Mutating an antibody Fv against SdhE

The target is SdhE, an FAD assembly factor from Gammaproteobacteria. The site is a mostly helical surface, where a run of acidic side chains lies beside a small hydrophobic patch and several lysines.

Target sequence: MKEDIIYKKLNFKARRGMKETTHVINKIMNNYKSLSLSEKEELEELLDMNDQDLFDLIFKDNLNFKKKFPNIKRYVE

Starting antibody Fv: VH: QVQLQESGPGLVKPSETLSLTCTVSGFSVSKRSRHWVRQAPGKGLEWLGVILSAAFTHYNTPFTSRLTISVDTSKNQFSLKLSSVTAADTAVYYCARVDYPALLHWGQGTLVTVSS VL: EIVLTQSPDFQSVTPKEKVTITCRASQSIGRSLHWYQQKPDQSPKLLIKHASQLESGIPSRFSGSGSGTDFTLTINSLEAEDAATYYCQQTYSDQRTFGQGTKLEIK

Predicted structure:
Amino acid sequence: MKEDIIYKKLNFKARRGMKETTHVINKIMNNYKSLSLSEKEELEELLDMNDQDLFDLIFKDNLNFKKKFPNIKRYVE
Amino acid sequence: QVQLQESGPGLVKPSETLSLTCTVSGFSVSKRSRHWVRQAPGKGLEWLGVILSAAFTHYNTPFTSRLTISVDTSKNQFSLKLSSVTAADTAVYYCARVDYPALLHWGQGTLVTVSS
Amino acid sequence: EIVLTQSPDFQSVTPKEKVTITCRASQSIGRSLHWYQQKPDQSPKLLIKHASQLESGIPSRFSGSGSGTDFTLTINSLEAEDAATYYCQQTYSDQRTFGQGTKLEIK
Repeated sequence: MKEDIIYKKLNFKARRGMKETTHVINKIMNNYKSLSLSEKEELEELLDMNDQDLFDLIFKDNLNFKKKFPNIKRYVE
Repeated sequence: QVQLQESGPGLVKPSETLSLTCTVSGFSVSKRSRHWVRQAPGKGLEWLGVILSAAFTHYNTPFTSRLTISVDTSKNQFSLKLSSVTAADTAVYYCARVDYPALLHWGQGTLVTVSS
Repeated sequence: EIVLTQSPDFQSVTPKEKVTITCRASQSIGRSLHWYQQKPDQSPKLLIKHASQLESGIPSRFSGSGSGTDFTLTINSLEAEDAATYYCQQTYSDQRTFGQGTKLEIK
């Protein structure tokens, strides 16, 4: 019940301008209820990045993405 | 620059509620995970719990029935309430903010003594 | 609960020596282990995150290694200012825990 409210707040932040970053974020959000505390922390960090920085990190600098987000990386190729 | 400062009563009577506030400057209190950690005199660090930016809370198991962590965004503060205290709750209490994955920003700590 | 056991509890050390502190986890925690330094009457200070990543502003004489259950903090050439208590912390479990601490004193 409290998690449903939190999910809705985060899902609102998951609305991005770029479809590539939206797709990645939606993969994570689809698993929200099963995320560990560390994965929830990583998700919130990721949602605070602007779209271009997130896109660049995931798609142009993937090794550093995996170092920065070692837990949530399993939801992202 | 990010700063955190604990405030609250230094003395609390047994069975009462310990209540502390962490005032945050240099960032919004609603950003990043915010943690409470305590340290009994001469002892090690003990993690108490966390509140995430979306207000998700998680508490260390021994404290789940007594601990509440909350946020007041209008005052840029987050708070700790620990009910039914005993002498075992005497400690220095720290508020801390994550720079994922670890606790980078710490307050200076405040001693709370539980005594009659 | 994941228990972190540090060794030694206490060590008296000579300046310029290499110092090694270990942290052993009761189960595998990957690399989700962090090291803090706490000087007397001060707040803890982050040194190492993710087992081996040196935090910005921390002297390069500090290093961390390990994964799984066995982790090491190394001070390559000890300085007097390194006299402190050192704690490991795991963030693998939602029940975050610290080690019991290792106190270093200067001879």

All structures and outcomes here are computed rather than measured, so the effects on binding may be mistaken. Numbering is sequential along each chain and follows no antibody scheme.

In the starting model, target L37 nestles among heavy-chain and light-chain residues, while target E41, E42, E44, E45 and D48 form hydrogen bonds or salt bridges with the antibody. Each trial mutates the best design so far, called the incumbent, and is compared with it.

What happens with heavy-chain S33->R / light-chain D94->E? The pair is predicted to destabilize the complex severely and is dropped. Heavy-chain S33, in CDR-H1, hydrogen-bonds to target E41, and light-chain D94, in CDR-L3, to the backbone of target L37. Longer side chains may overshoot these close partners, even when the charge looks suitable. The variant cannot be placed reliably on the target, however, so its contacts are unknown.

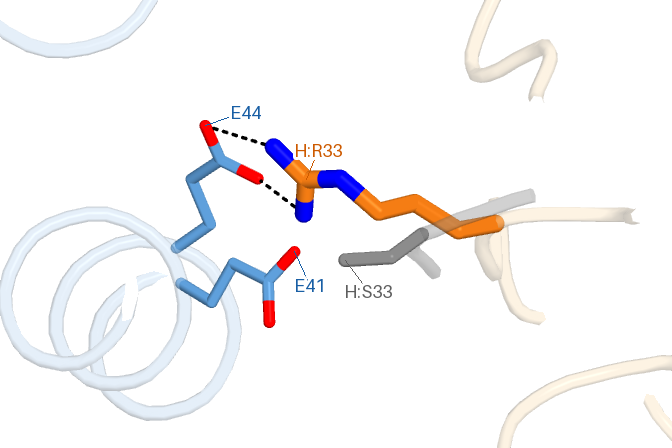
Heavy-chain S33->R beside target E41 and E44, with the old side chain in gray, the new one in orange and target residues in blue. Here and below, any dashes link polar atoms that lie close in one sampled model; some don't hold up in repeat predictions, and the text doesn't count them.

How does heavy-chain T57->I / light-chain R96->G fare? It underperforms badly in silico and yields no trustworthy structure. Heavy-chain T57, in CDR-H2, only grazes target K2. Light-chain R96, in CDR-L3, lies against target L37, hydrogen-bonds to S38 and forms a salt bridge with E41. Glycine has no side chain to do this work, making it the likelier culprit, though neither mutation is tested alone.

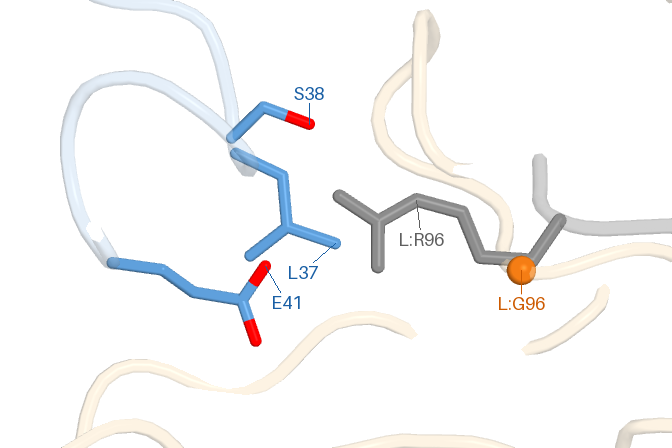
Light-chain R96->G, overlaid on the earlier design's pose, with target L37, S38 and E41.

What about heavy-chain F56->R / light-chain R96->N? A large destabilization is predicted, and the binding geometry becomes uncertain. In the incumbent, heavy-chain F56 of CDR-H2 covers target I6, L37 and K40. Arginine would bring positive charge near that lysine, while the short, neutral light-chain asparagine cannot keep the salt bridge to target E41. Either could contribute.

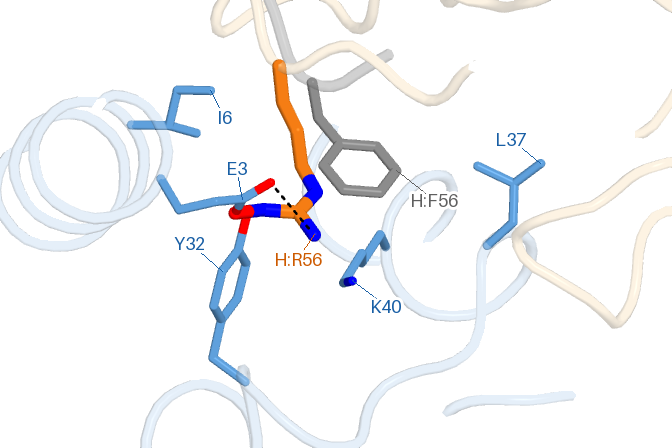
Heavy-chain F56->R among target E3, I6, Y32, L37 and K40.

What is the effect of heavy-chain R32->T / light-chain D94->Y? In silico it underperforms the incumbent by a wide margin. Heavy-chain R32, in CDR-H1, forms salt bridges with target E45 and D48, which threonine cannot replace. The light-chain tyrosine may also be too bulky where aspartate meets the backbone of target L37. Without a dependable model of the variant, both explanations are inferences.

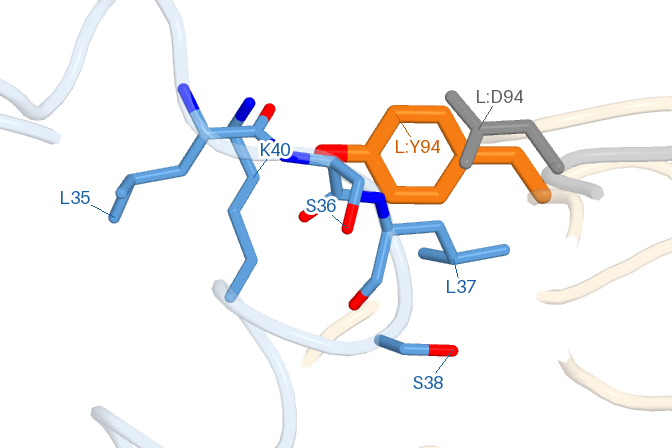
Light-chain D94->Y, superimposed on the earlier design's pose, near target S36, L37 and S38.

How does CDR-H2 respond to heavy-chain L52->H / A54->M? These mutations are predicted to destabilize the complex greatly, and no credible bound arrangement emerges. Heavy-chain L52 rests against target L37, K40, E41 and E44, while heavy-chain A54 touches target L10 and bonds to E44 through its backbone. A rigid ring and a longer side chain may together crowd this closely fitted loop.

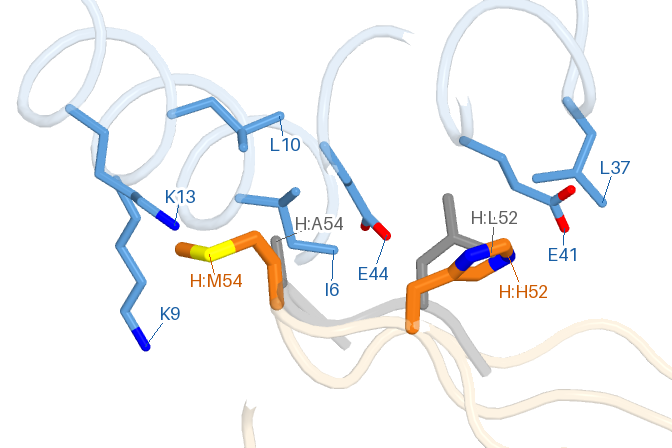
Heavy-chain L52->H / A54->M with target I6, K9, L10, K13, L37, E41 and E44.

What does heavy-chain L52->D do alone? It performs about the same in silico, so the starting design remains the incumbent. Aspartate trades leucine's broad packing for a salt bridge with target K40. Nearby, heavy-chain S33 shifts its hydrogen bonding from target E41 to E44, and heavy-chain A54 leaves target L10. The gains and losses seem to cancel, suggesting that this position need not be hydrophobic.

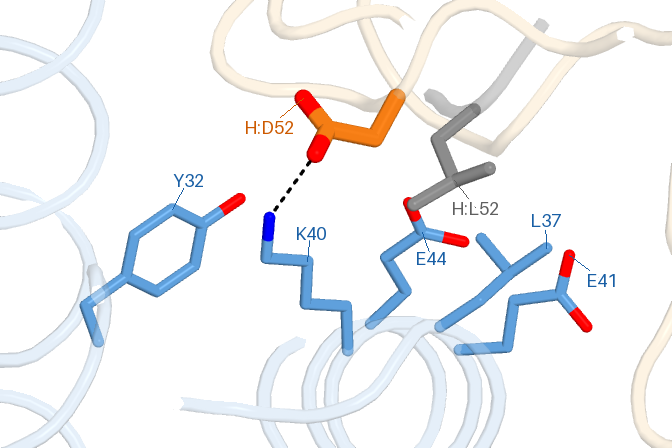
Heavy-chain L52->D with target Y32, L37, K40, E41 and E44.

Where does heavy-chain S33->F / light-chain D94->S lead? The variant underperforms drastically in silico, with its placement unresolved. Phenylalanine cannot supply serine's side-chain hydrogen bond to target E41 and, like arginine earlier, may not fit. The light-chain serine might fall short of the backbone of target L37, but the two effects cannot be separated.

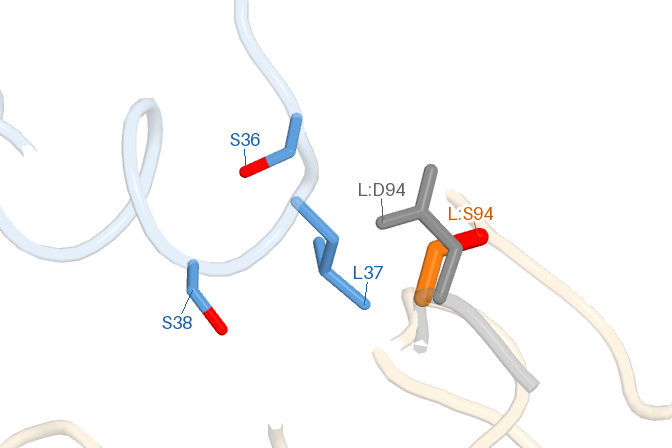
Light-chain D94->S, overlaid on the earlier design's pose, beside target S36, L37 and S38.

How does heavy-chain F56->L / V98->L compare? Predicted stability is essentially unchanged, and neither mutation is kept. Heavy-chain L56 still meets target I6 and K40 but no longer reaches L37. In CDR-H3, heavy-chain L98 presses against target E41, which valine only brushed. Both swaps preserve hydrophobic character, which may be why they are tolerated.

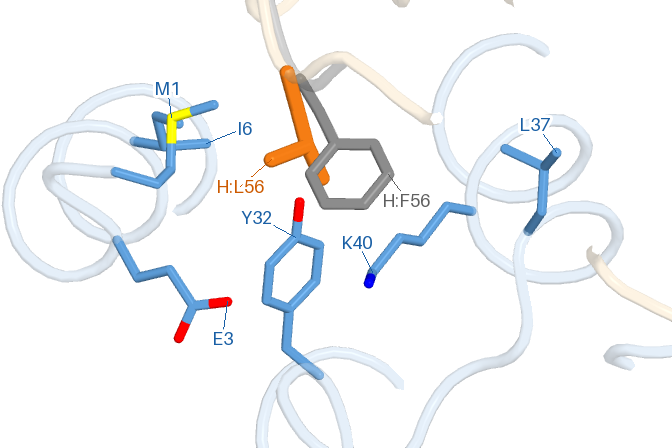
Heavy-chain F56->L near target I6, Y32, L37 and K40.

What comes of heavy-chain L52->F / light-chain D94->N? It is predicted to destabilize the complex and is set aside. Phenylalanine touches the same target residues as leucine, and asparagine keeps the bond to the backbone of target L37. Their neighbours change, however: heavy-chain V50 and F56 lose target L37, and heavy-chain A54 gains target I6 but loses its backbone bond to E44. The larger ring may be nudging CDR-H2 out of position.

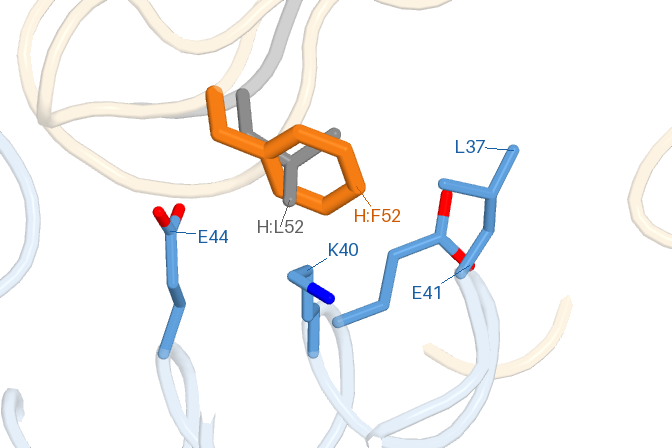
Heavy-chain L52->F against target L37, K40, E41 and E44.

What follows from heavy-chain A55->G? This variant outperforms the starting design in silico and becomes the incumbent. The CDR-H2 alanine only skims target I6, and glycine is similarly slight in its contact with target K2 and I6, so contacts do not explain the gain. Glycine can adopt backbone angles that are unfavorable for alanine, which perhaps eases the turn of the loop.

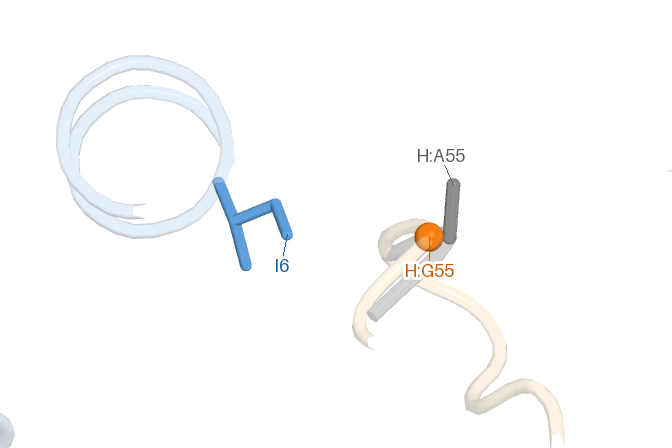
Heavy-chain A55->G beside target I6.

And heavy-chain L52->Q / light-chain D94->K? The prediction is a sharp destabilization, with no reliable picture of the complex, so the incumbent stands. Glutamine may give up leucine's packing around target K40 without the salt bridge that aspartate offered. Lysine lengthens the light-chain side chain, reverses its charge and cannot accept a hydrogen bond from the backbone of target L37.

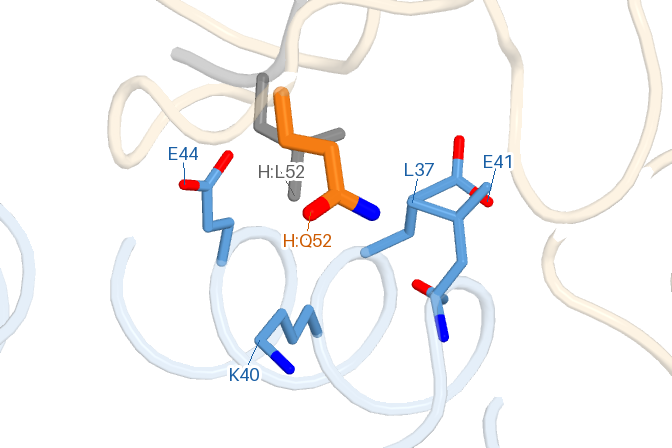
Heavy-chain L52->Q, superimposed on the earlier design's pose, with target L37, K40, E41 and E44.

How does heavy-chain A54->S / Y100->H fare? It is predicted to stabilize the complex, and both mutations join the incumbent. Heavy-chain S54 gives up contact with target L10 but adds a side-chain hydrogen bond to E44 alongside the backbone one. In CDR-H3, histidine packs against target E41, E42 and E45 as tyrosine did, while its hydrogen bonds move from target E42 and N71 to E45 and the backbone of E41. Heavy-chain P101 also gains target P70, and heavy-chain L52 loses target L37. Compact hydrogen-bond donors plausibly suit this acidic helix, though the credit belongs to the pair.

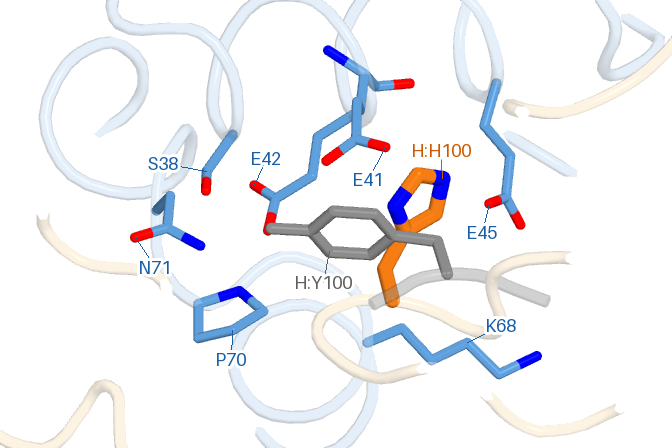
Heavy-chain Y100->H among target E41, E42, E45, K68, P70 and N71.

What happens with heavy-chain P101->V / light-chain D94->M? The pair underperforms in silico and is discarded. In CDR-H3, valine exchanges proline's contact with target P70 for S38 and E42, polar residues to which its side chain cannot hydrogen-bond. Methionine still touches target L37 but loses the bond to its backbone. Heavy-chain W47 and H58 also let go of that leucine, although heavy-chain L52 regains it. A looser fit around target L37 may contribute to the result.

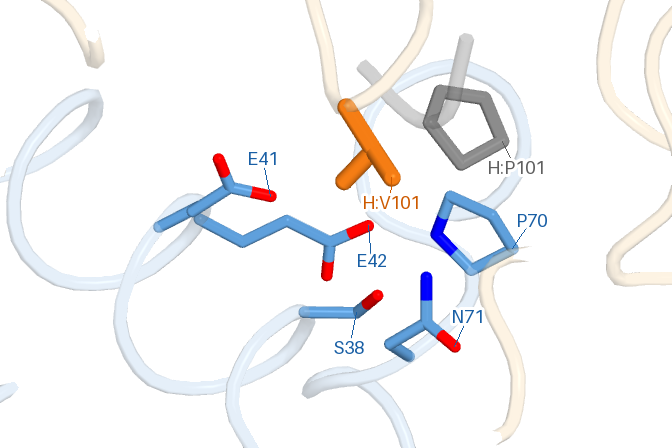
Heavy-chain P101->V with target S38, E41, E42, P70 and N71.

What is the effect of heavy-chain F56->D? It is predicted to destabilize the complex, so phenylalanine stays. The ring lies against target I6 and K40, whereas aspartate touches I6 and forms a salt bridge with K40. Elsewhere, heavy-chain R32 regains its salt bridge with target D48, but heavy-chain D99 comes near the similarly charged target E45. Since leucine was tolerated here, hydrophobic cover probably matters more than an added charge pair.

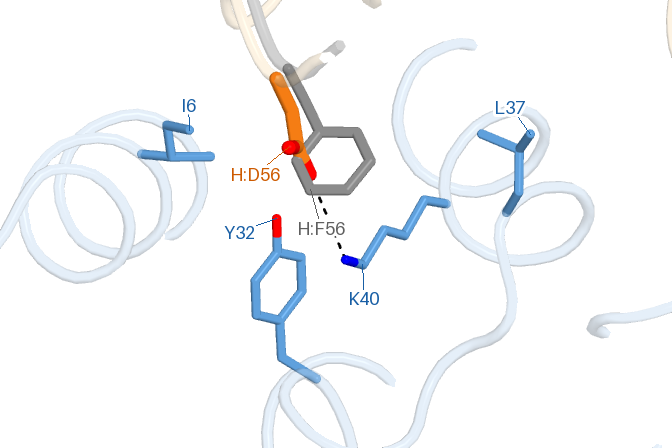
Heavy-chain F56->D near target I6, Y32, L37 and K40.

What does heavy-chain V98->L do alone? It comes out level with the incumbent in silico and is not adopted. Leucine again turns a glancing touch of target E41 into packing, and heavy-chain H100 picks up target F69. Heavy-chain S53, however, loses its side-chain hydrogen bond to target E44. The extra bulk appears to fit without offering a net benefit.

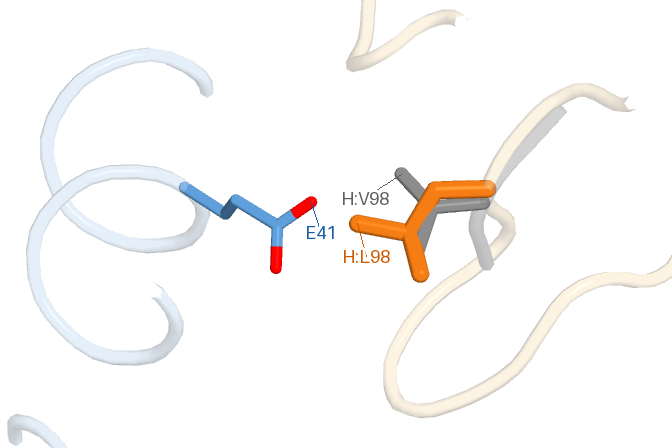
Heavy-chain V98->L beside target E41.

How does heavy-chain S53->G / P101->N compare? It outperforms the incumbent in silico and replaces it. In CDR-H2, glycine loses serine's side-chain bond to target E44 but retains the backbone bond. Where proline touched target P70, asparagine settles against target S38 and E42 and hydrogen-bonds to E41, N71 and the backbone of S38. Heavy-chain H100 gains a backbone bond to target E45, although it and heavy-chain L52 shed some packing, and heavy-chain D99 approaches that same glutamate. Valine reached the same polar pocket without hydrogen bonds, so the amide is a plausible source of the gain, but glycine may share in it.

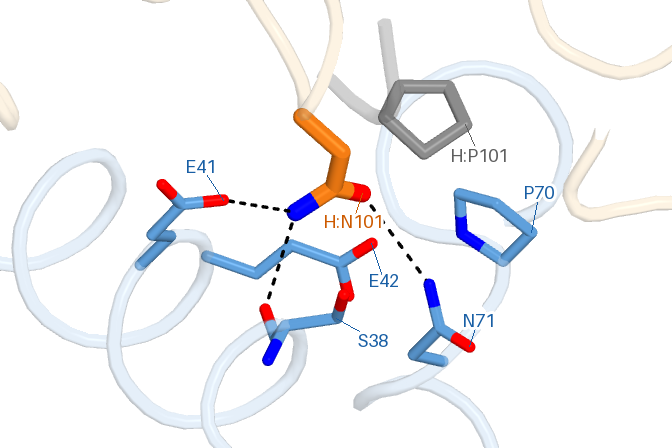
Heavy-chain P101->N with target S38, E41, E42, P70 and N71.

Which design is best overall? It carries heavy-chain S53->G / A54->S / A55->G / Y100->H / P101->N, with the light chain unchanged. It far outperforms the starting design in silico, and its interface is predicted with confidence.

Its sequence: VH: QVQLQESGPGLVKPSETLSLTCTVSGFSVSKRSRHWVRQAPGKGLEWLGVILGSGFTHYNTPFTSRLTISVDTSKNQFSLKLSSVTAADTAVYYCARVDHNALLHWGQGTLVTVSS VL: EIVLTQSPDFQSVTPKEKVTITCRASQSIGRSLHWYQQKPDQSPKLLIKHASQLESGIPSRFSGSGSGTDFTLTINSLEAEDAATYYCQQTYSDQRTFGQGTKLEIK

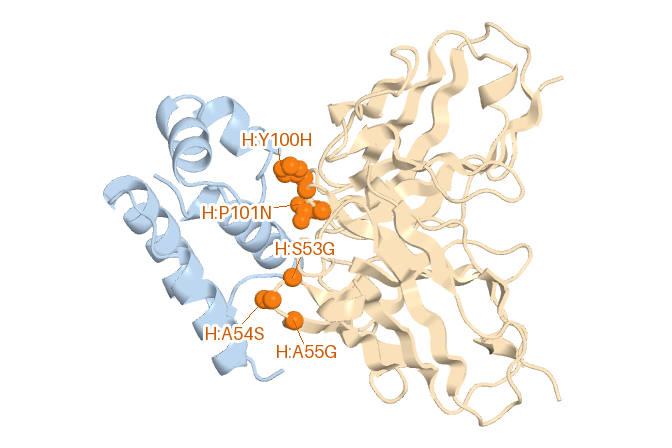
The whole final complex, with the target in pale blue, the antibody in pale orange and side chains that differ from the start as orange spheres.

What does this target want from a binder? The predictions favor an intact core around target L37, S38 and E41. Heavy-chain W47, V50 and H58 enclose the leucine, light-chain D94 bonds to its backbone, and the small, polar heavy-chain S33 and positive light-chain R96 engage the glutamate. Heavy-chain R32 adds a positive charge opposite target E45. Every variant altering heavy-chain R32 or S33, or light-chain D94 or R96, underperforms in silico, although each carries two mutations.

Around that core, the predictions favor compact hydrogen-bonding residues at heavy-chain 54, 100 and 101, facing the acidic helix, and glycine at heavy-chain 55 and perhaps 53. Only the gain at position 55 is isolated. Heavy-chain 56 does best with a hydrophobic side chain over target I6 and K40, while heavy-chain 52 accepts leucine or aspartate. The predictions argue against charge at heavy-chain 56 and, more tentatively, against bulk at heavy-chain 33, rings at heavy-chain 52 and removal of the arginines that meet the target's acidic face.